Fitting a helical minibinder to a UDP-glucose/GDP-mannose dehydrogenase domain

This site asks a binder to cover greasy side chains while accommodating the charged ones around them. Burying leucine, valine and phenylalanine is generally favorable, but taking water from a charged group is costly unless a partner replaces it. The target is a UDP-glucose/GDP-mannose dehydrogenase C-terminal domain-containing protein from Flavobacteriales, possibly just one domain of it, and the binder has 93 residues.

Target sequence: MIRRNILINGAEVLVLGITFKENCNDVRNSHAVDVVRGLEEFGCRVTVCDPWADGEEVRREYGIESVGRIPDGMKYDAIVLTVAHREFTDLDPAEYRKDNAVVFDIKGLWPRTLVDGRL

Starting binder: GYSAKIYADIAFLIAILLRAPNNKALFRLAREFLRIREKLADEKDDKEALKELLERLRKLRKEFEEIENEEVREQLNKAAEEVEKEIKELLNQ

The predicted pose of the binder on its target:
Amino acid sequence: MIRRNILINGAEVLVLGITFKENCNDVRNSHAVDVVRGLEEFGCRVTVCDPWADGEEVRREYGIESVGRIPDGMKYDAIVLTVAHREFTDLDPAEYRKDNAVVFDIKGLWPRTLVDGRL
Amino acid sequence: GYSAKIYADIAFLIAILLRAPNNKALFRLAREFLRIREKLADEKDDKEALKELLERLRKLRKEFEEIENEEVREQLNKAAEEVEKEIKELLNQ
């Protein structure tokens, strides 16, 4: 109840990963989905990117739209790493974040210097 | 893995951070809170580890007192109180 009263209306959030674990295409029992749905409940617009996940399977299983590549030309208020796929290892979050964005690495894949310089 | 509850807490903390995106101290505190949550899930059957997590959480809660934003401070304290209660219940089993 209280959580639903914290609205971040219109924030653009990039979620990296929707599979069960890193370096696999199995989307069943994904806990990244709970992050996505929680962010949507707070009023965020969530883009899900996972190069391993089948977008039709993600839609069928969870009703969530996902893409295999990060959309060109988009900048995000937050970038959240939920699955440590090897394709994300060399990703530079500075390419996709707005100024003052929140960069949150749940799995610890990225060096601390790449996770928002304010950390 | 983690329960759905832990991932909902992650979404909550990200929403909190989006309210104050330039606050380096808040980022550090949020990360420490999540590390405590991760370890709790891994160590729930180890009472000595649970005692160490409780002390770590209490230290973190003292640091929350220095957060100037009253709303953020209150919400983080409420989340931490729930975790402290959980640890105490596990220790009492």

Structures and outcomes alike are computed rather than measured, with each effect drawn from comparing predicted interfaces.

At the outset, the binder's helix 1 lies across target Val35, Leu39, Phe42, Val80 and Phe104, with helices 2 and 4 adding contacts. Each variant is built on and compared with the reference, the best design so far. Residues belong to the binder unless marked as the target's.

1. Tyr2→Glu/Ala4→Val leaves predicted binding about the same. Both positions lie near the start of helix 1. Tyr2 only grazes target His31, and glutamate finds no steady partner, while valine brushes target His31 and Asp34 as lightly as alanine does. Tyr7 picks up target Ile106 without evident benefit, and the starting design remains the reference.

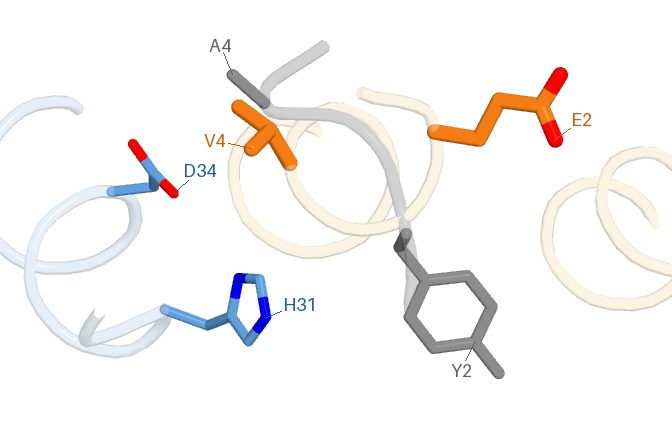
Tyr2→Glu/Ala4→Val near target His31 and Asp34, with the old binder laid onto the new pose, old side chains in gray, new ones in orange and target residues in blue. Dashes in these pictures mark polar contacts in a single prediction; the text goes by what most predictions agree on, which may be fewer bonds.

2. Ala4→Pro scores level with the reference. Proline rests against target His31, which alanine hardly reaches, and Tyr7 again gains target Ile106. A helix often tolerates proline in its first turn, which may explain the lack of a penalty. The mutation is not kept.

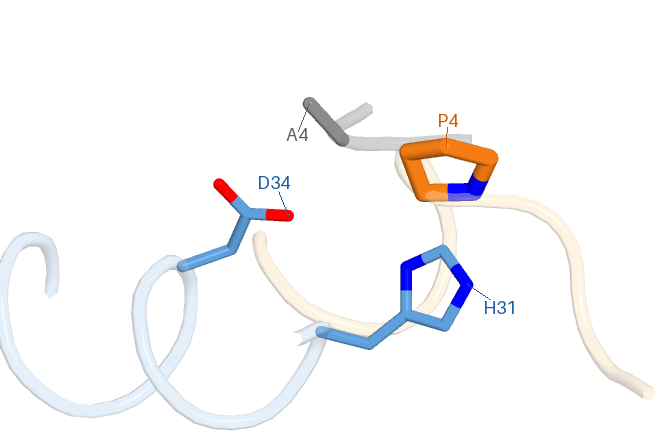
Ala4→Pro beside target His31 and Asp34.

3. Leu18→Met is expected to enhance affinity. Near the far end of helix 1, leucine sits among target Ile8, Asp77, Ala78 and Val102. Methionine keeps these neighbors and also reaches the target's strand residue Val13, so its longer, unbranched chain probably fills this largely nonpolar pocket more completely. This variant becomes the reference.

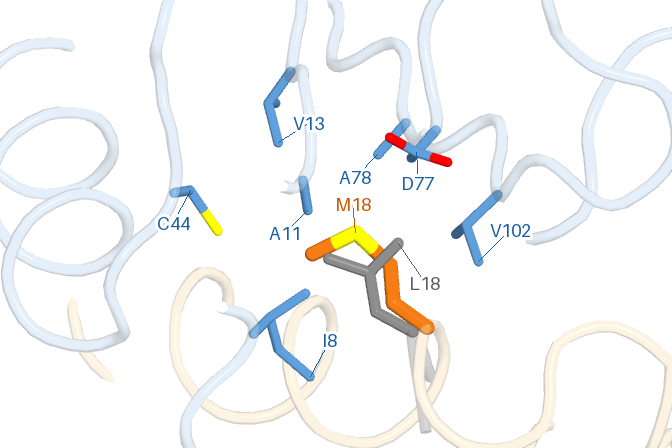
Leu18→Met among target Ile8, Val13, Asp77, Ala78 and Val102.

4. With Tyr2→Phe/Phe12→Trp/Leu34→Arg, computed binding goes down sharply. In the reference, Tyr2 and helix 2's Leu34 both lean on target Leu119, while Phe12 meets target Phe42. The variant cannot be placed on the target with confidence, so its contacts are unknown. A bulkier ring at 12 or a charge at 34 could disrupt nonpolar packing, but no single mutation can be blamed, and all are discarded.

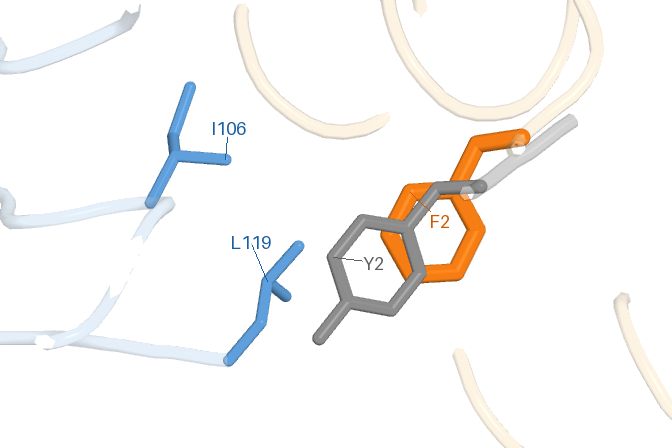
Tyr2→Phe with target Ile106 and Leu119.

5. Predicted binding is stronger with Ser3→Ile. Serine has no lasting contact, whereas isoleucine lies against target His31, plausibly because its larger hydrocarbon surface can cover the ring. Tyr7 also gains a hydrogen bond to target Lys107, although Tyr2 leaves target Leu119. Ile3 is carried forward.

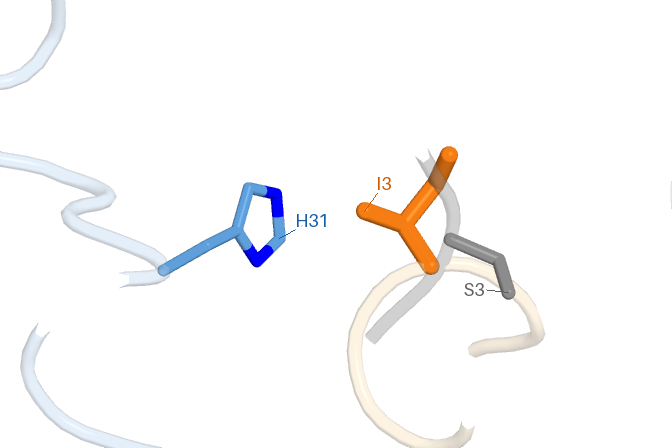
Ser3→Ile next to target His31.

6. Tyr7→Ser scores far below the reference. The tyrosine, on helix 1, spans target His31, Val35 and Ile106 and hydrogen-bonds to target Lys107. Serine retains a hydroxyl but has neither the ring nor the reach, and no reliable binding arrangement emerges. Since this mutation stands alone, it suggests that Tyr7 anchors the interface. The tyrosine stays.

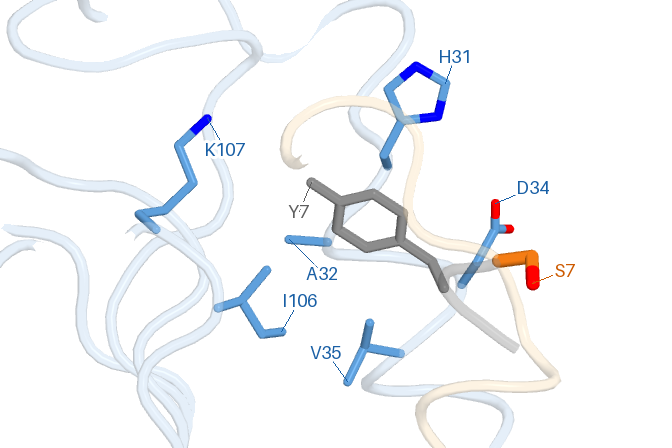
Tyr7→Ser with target His31, Val35, Ile106 and Lys107.

7. Ala4→Gln makes no real difference to computed binding. Glutamine settles against target Asp34, which alanine merely skims, but forms no hydrogen bond with it. As with proline, extra contact at this position brings no evident gain, and the reference is unchanged.

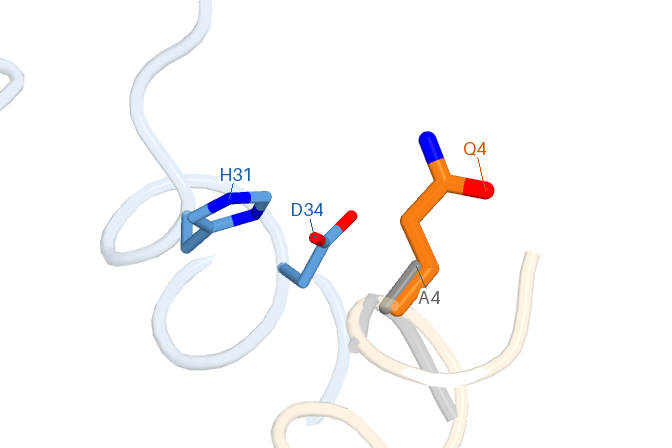
Ala4→Gln beside target His31 and Asp34.

8. Ile16→Leu/Gln75→Ile is expected to reduce affinity greatly. Position 16, on helix 1, touches target Ile6 with either side chain. On helix 4, Gln75 contacts target Ile2 and Ile6, while isoleucine keeps only the latter. So small a contact change hardly explains so large a drop, and the two mutations cannot be separated. Neither is retained.

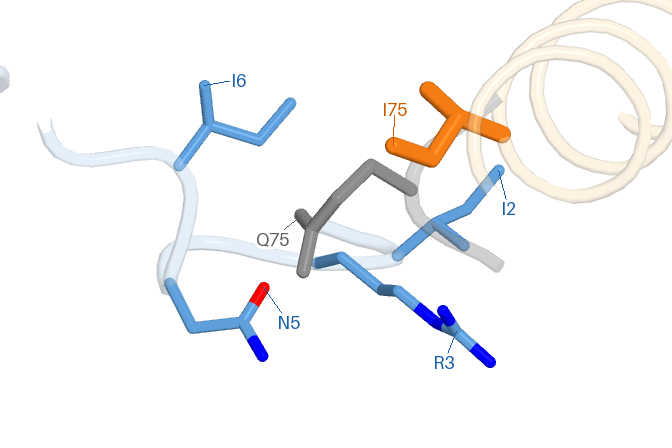
Gln75→Ile near target Ile2, Arg3, Asn5 and Ile6.

9. Computed binding goes up with Ala4→Ser/Ala8→Arg/Arg61→Lys. Both alanines make only glancing contact with the target helix bearing Asp34. Ser4 now hydrogen-bonds to that aspartate, and Arg8 lies along it and forms a salt bridge with target Glu41, despite approaching the positive target Arg3. Position 61, on helix 3, has no steady target contact either way. Polar pairing with the acidic residues is the likely source of the gain, though its division among the mutations is unknown. All three enter the reference.

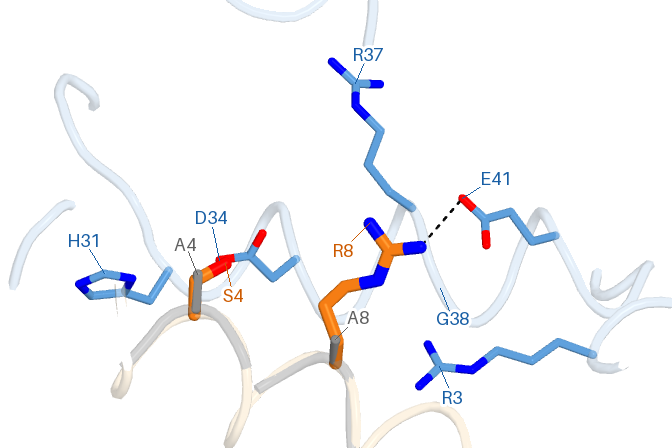
Ala4→Ser/Ala8→Arg with target Arg3, His31, Asp34 and Glu41.

10. Ile3→Leu leaves predicted affinity essentially unchanged. Leucine covers target His31 as isoleucine does, suggesting that nonpolar bulk matters more here than branching. Tyr7 loses its hydrogen bond to target Lys107, while Arg8 and Arg31 no longer sit close to target Arg3 and Arg112, respectively. These shifts may offset one another. Ile3 remains.

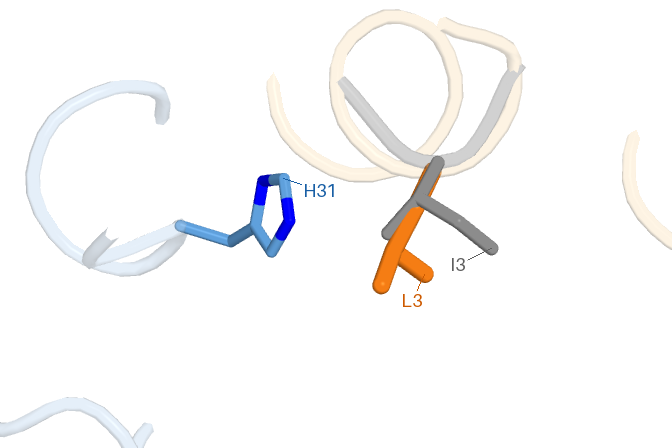
Ile3→Leu next to target His31.

11. For Pro21→Lys/Phe33→Tyr, predicted binding is weaker. Pro21, in the loop after helix 1, rests on target Asn100, which lysine scarcely touches. Position 33, on helix 2, has no stable target contact with either ring. Asn22 trades its hydrogen bond to target Asn100 for one to the backbone of target Ala101, and it gains target Val102 as Phe27 loses it. Proline's rigidity may hold this loop in place, but an effect of Tyr33 cannot be excluded. The variant is set aside.

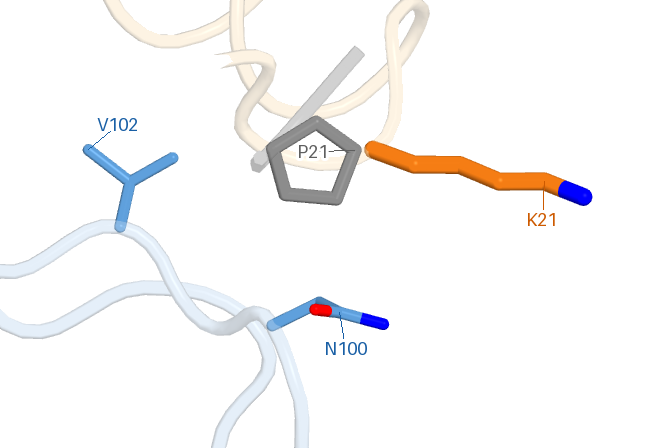
Pro21→Lys near target Asn100 and Val102.

12. Asp9→Ala/Leu34→Ile/Glu71→Phe scores below the reference. Position 9 has no steady partner before or after. Ile34 keeps target Leu119 but loses leucine's contact with target Phe104. On helix 4, Phe71 lies against target Asn5 and Ile6 but cannot make glutamate's hydrogen bond to the backbone of that isoleucine, and Gln75 loses its bond to the backbone of target Ile2. These losses may outweigh a new salt bridge from Arg8 to target Asp34. None of the mutations is kept.

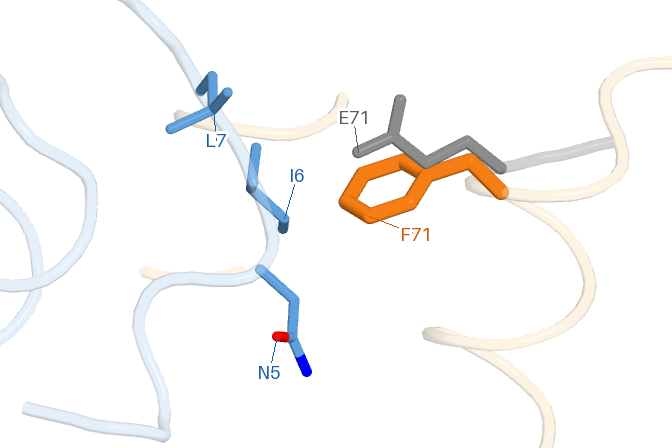
Glu71→Phe beside target Asn5, Ile6 and Leu7.

13. Phe27→Met/Arg31→Glu, both on helix 2, is expected to enhance affinity. Arg31 sits near target Arg112, positive against positive. Glutamate turns this into a salt bridge and also hydrogen-bonds to the backbone of target Arg118. Met27 keeps phenylalanine's contact with target Asp116 and exchanges target Val102 for Phe104 and Gly117, while Arg8 gains a salt bridge to target Asp34. Charge reversal is an appealing explanation, although methionine may contribute too. Both are carried forward.

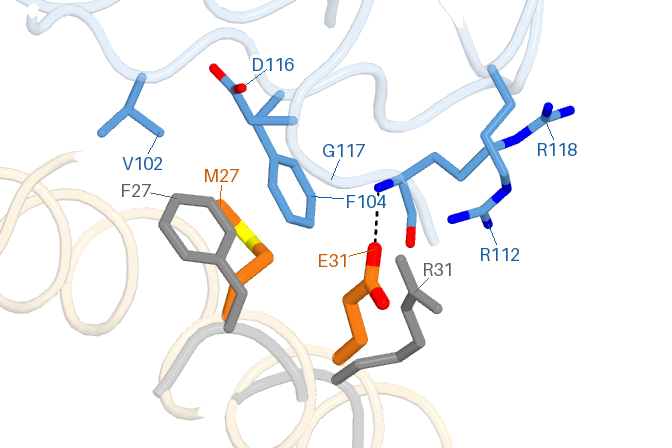
Phe27→Met/Arg31→Glu with target Val102, Phe104, Arg112, Asp116, Gly117 and Arg118.

14. Computed binding holds steady with Ala15→Val. Either side chain on helix 1 meets target Phe42, and valine adds no partner. There seems to be room for its extra methyl groups but no reward, so alanine stays.

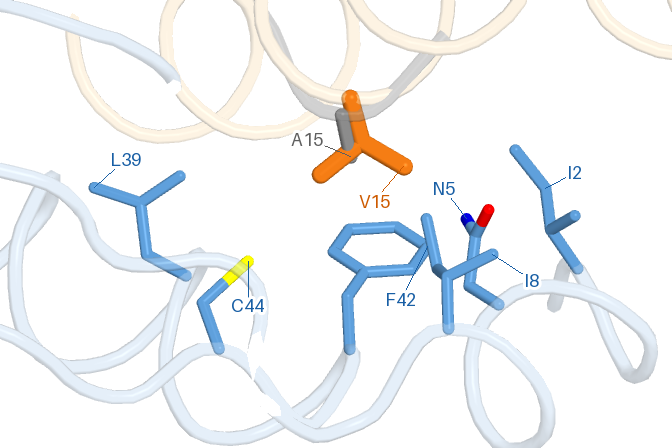
Ala15→Val near target Ile8, Leu39 and Phe42.

15. Leu17→Val scores on a par with the reference. The shorter side chain still reaches target Val102 from helix 1, and Glu31 adds contact with target Gly117. Either aliphatic residue appears adequate here, and Leu17 is retained.

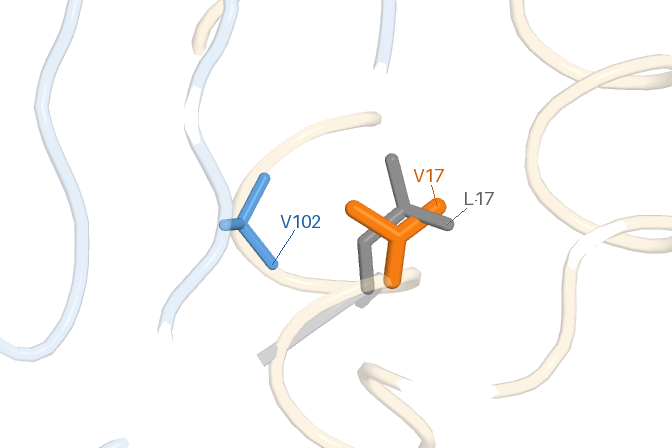
Leu17→Val beside target Val102.

16. With Ile6→Phe, predicted binding is stronger. From helix 1, isoleucine only just reaches target Leu119, whereas the larger ring packs against it, probably burying more nonpolar surface. Nearby, Asp9 gains a salt bridge to target Arg3, Tyr7 shifts from target Ile106 to Asp34, and Ile10 trades target Phe104 for Val35, so some benefit may be indirect. This variant becomes the reference.

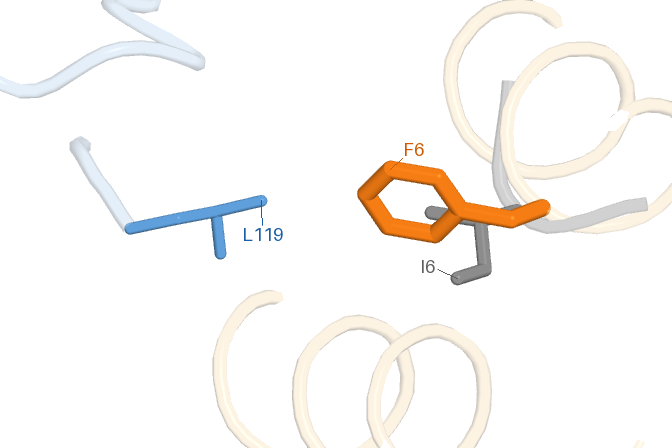
Ile6→Phe next to target Leu119.

The best design overall is variant 16, carrying Ser3→Ile/Ala4→Ser/Ile6→Phe/Ala8→Arg/Leu18→Met/Phe27→Met/Arg31→Glu/Arg61→Lys. It scores far above the starting design, and its interface is predicted with confidence.

Final binder: GYISKFYRDIAFLIAILMRAPNNKALMRLAEEFLRIREKLADEKDDKEALKELLERLRKLKKEFEEIENEEVREQLNKAAEEVEKEIKELLNQ

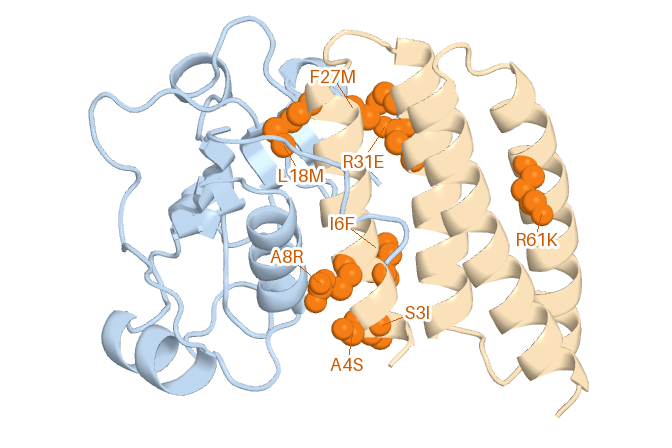
The whole final complex, with the target in pale blue, the binder in pale orange and side chains that differ from the start as orange spheres.

The predictions favor a largely nonpolar face on helix 1. Tyr7 supplies a large ring over target His31 and Val35, while Ile10, Ala11, Phe12 and Ile14, unchanged from the start, cover the central hydrophobic patch. Single mutations support isoleucine or leucine at 3 against target His31, phenylalanine at 6 against target Leu119, and methionine at 18 reaching target Val13. Positions 15 and 17 tolerate modest changes in aliphatic size.

Around that core, the predictions favor complementary polar groups, though the evidence comes from combined mutations. Ser4 and Arg8 pair with target Asp34 and Glu41, and Glu31 pairs with target Arg112, with Met27 packing nearby. The clearest thing to avoid is shrinking Tyr7 to serine. More tentatively, the predictions argue against a positive charge facing target Arg112, against replacing Pro21 or Leu34, and against hydrophobic substitutes for Glu71 and Gln75, whose polar groups can bond to the target's backbone.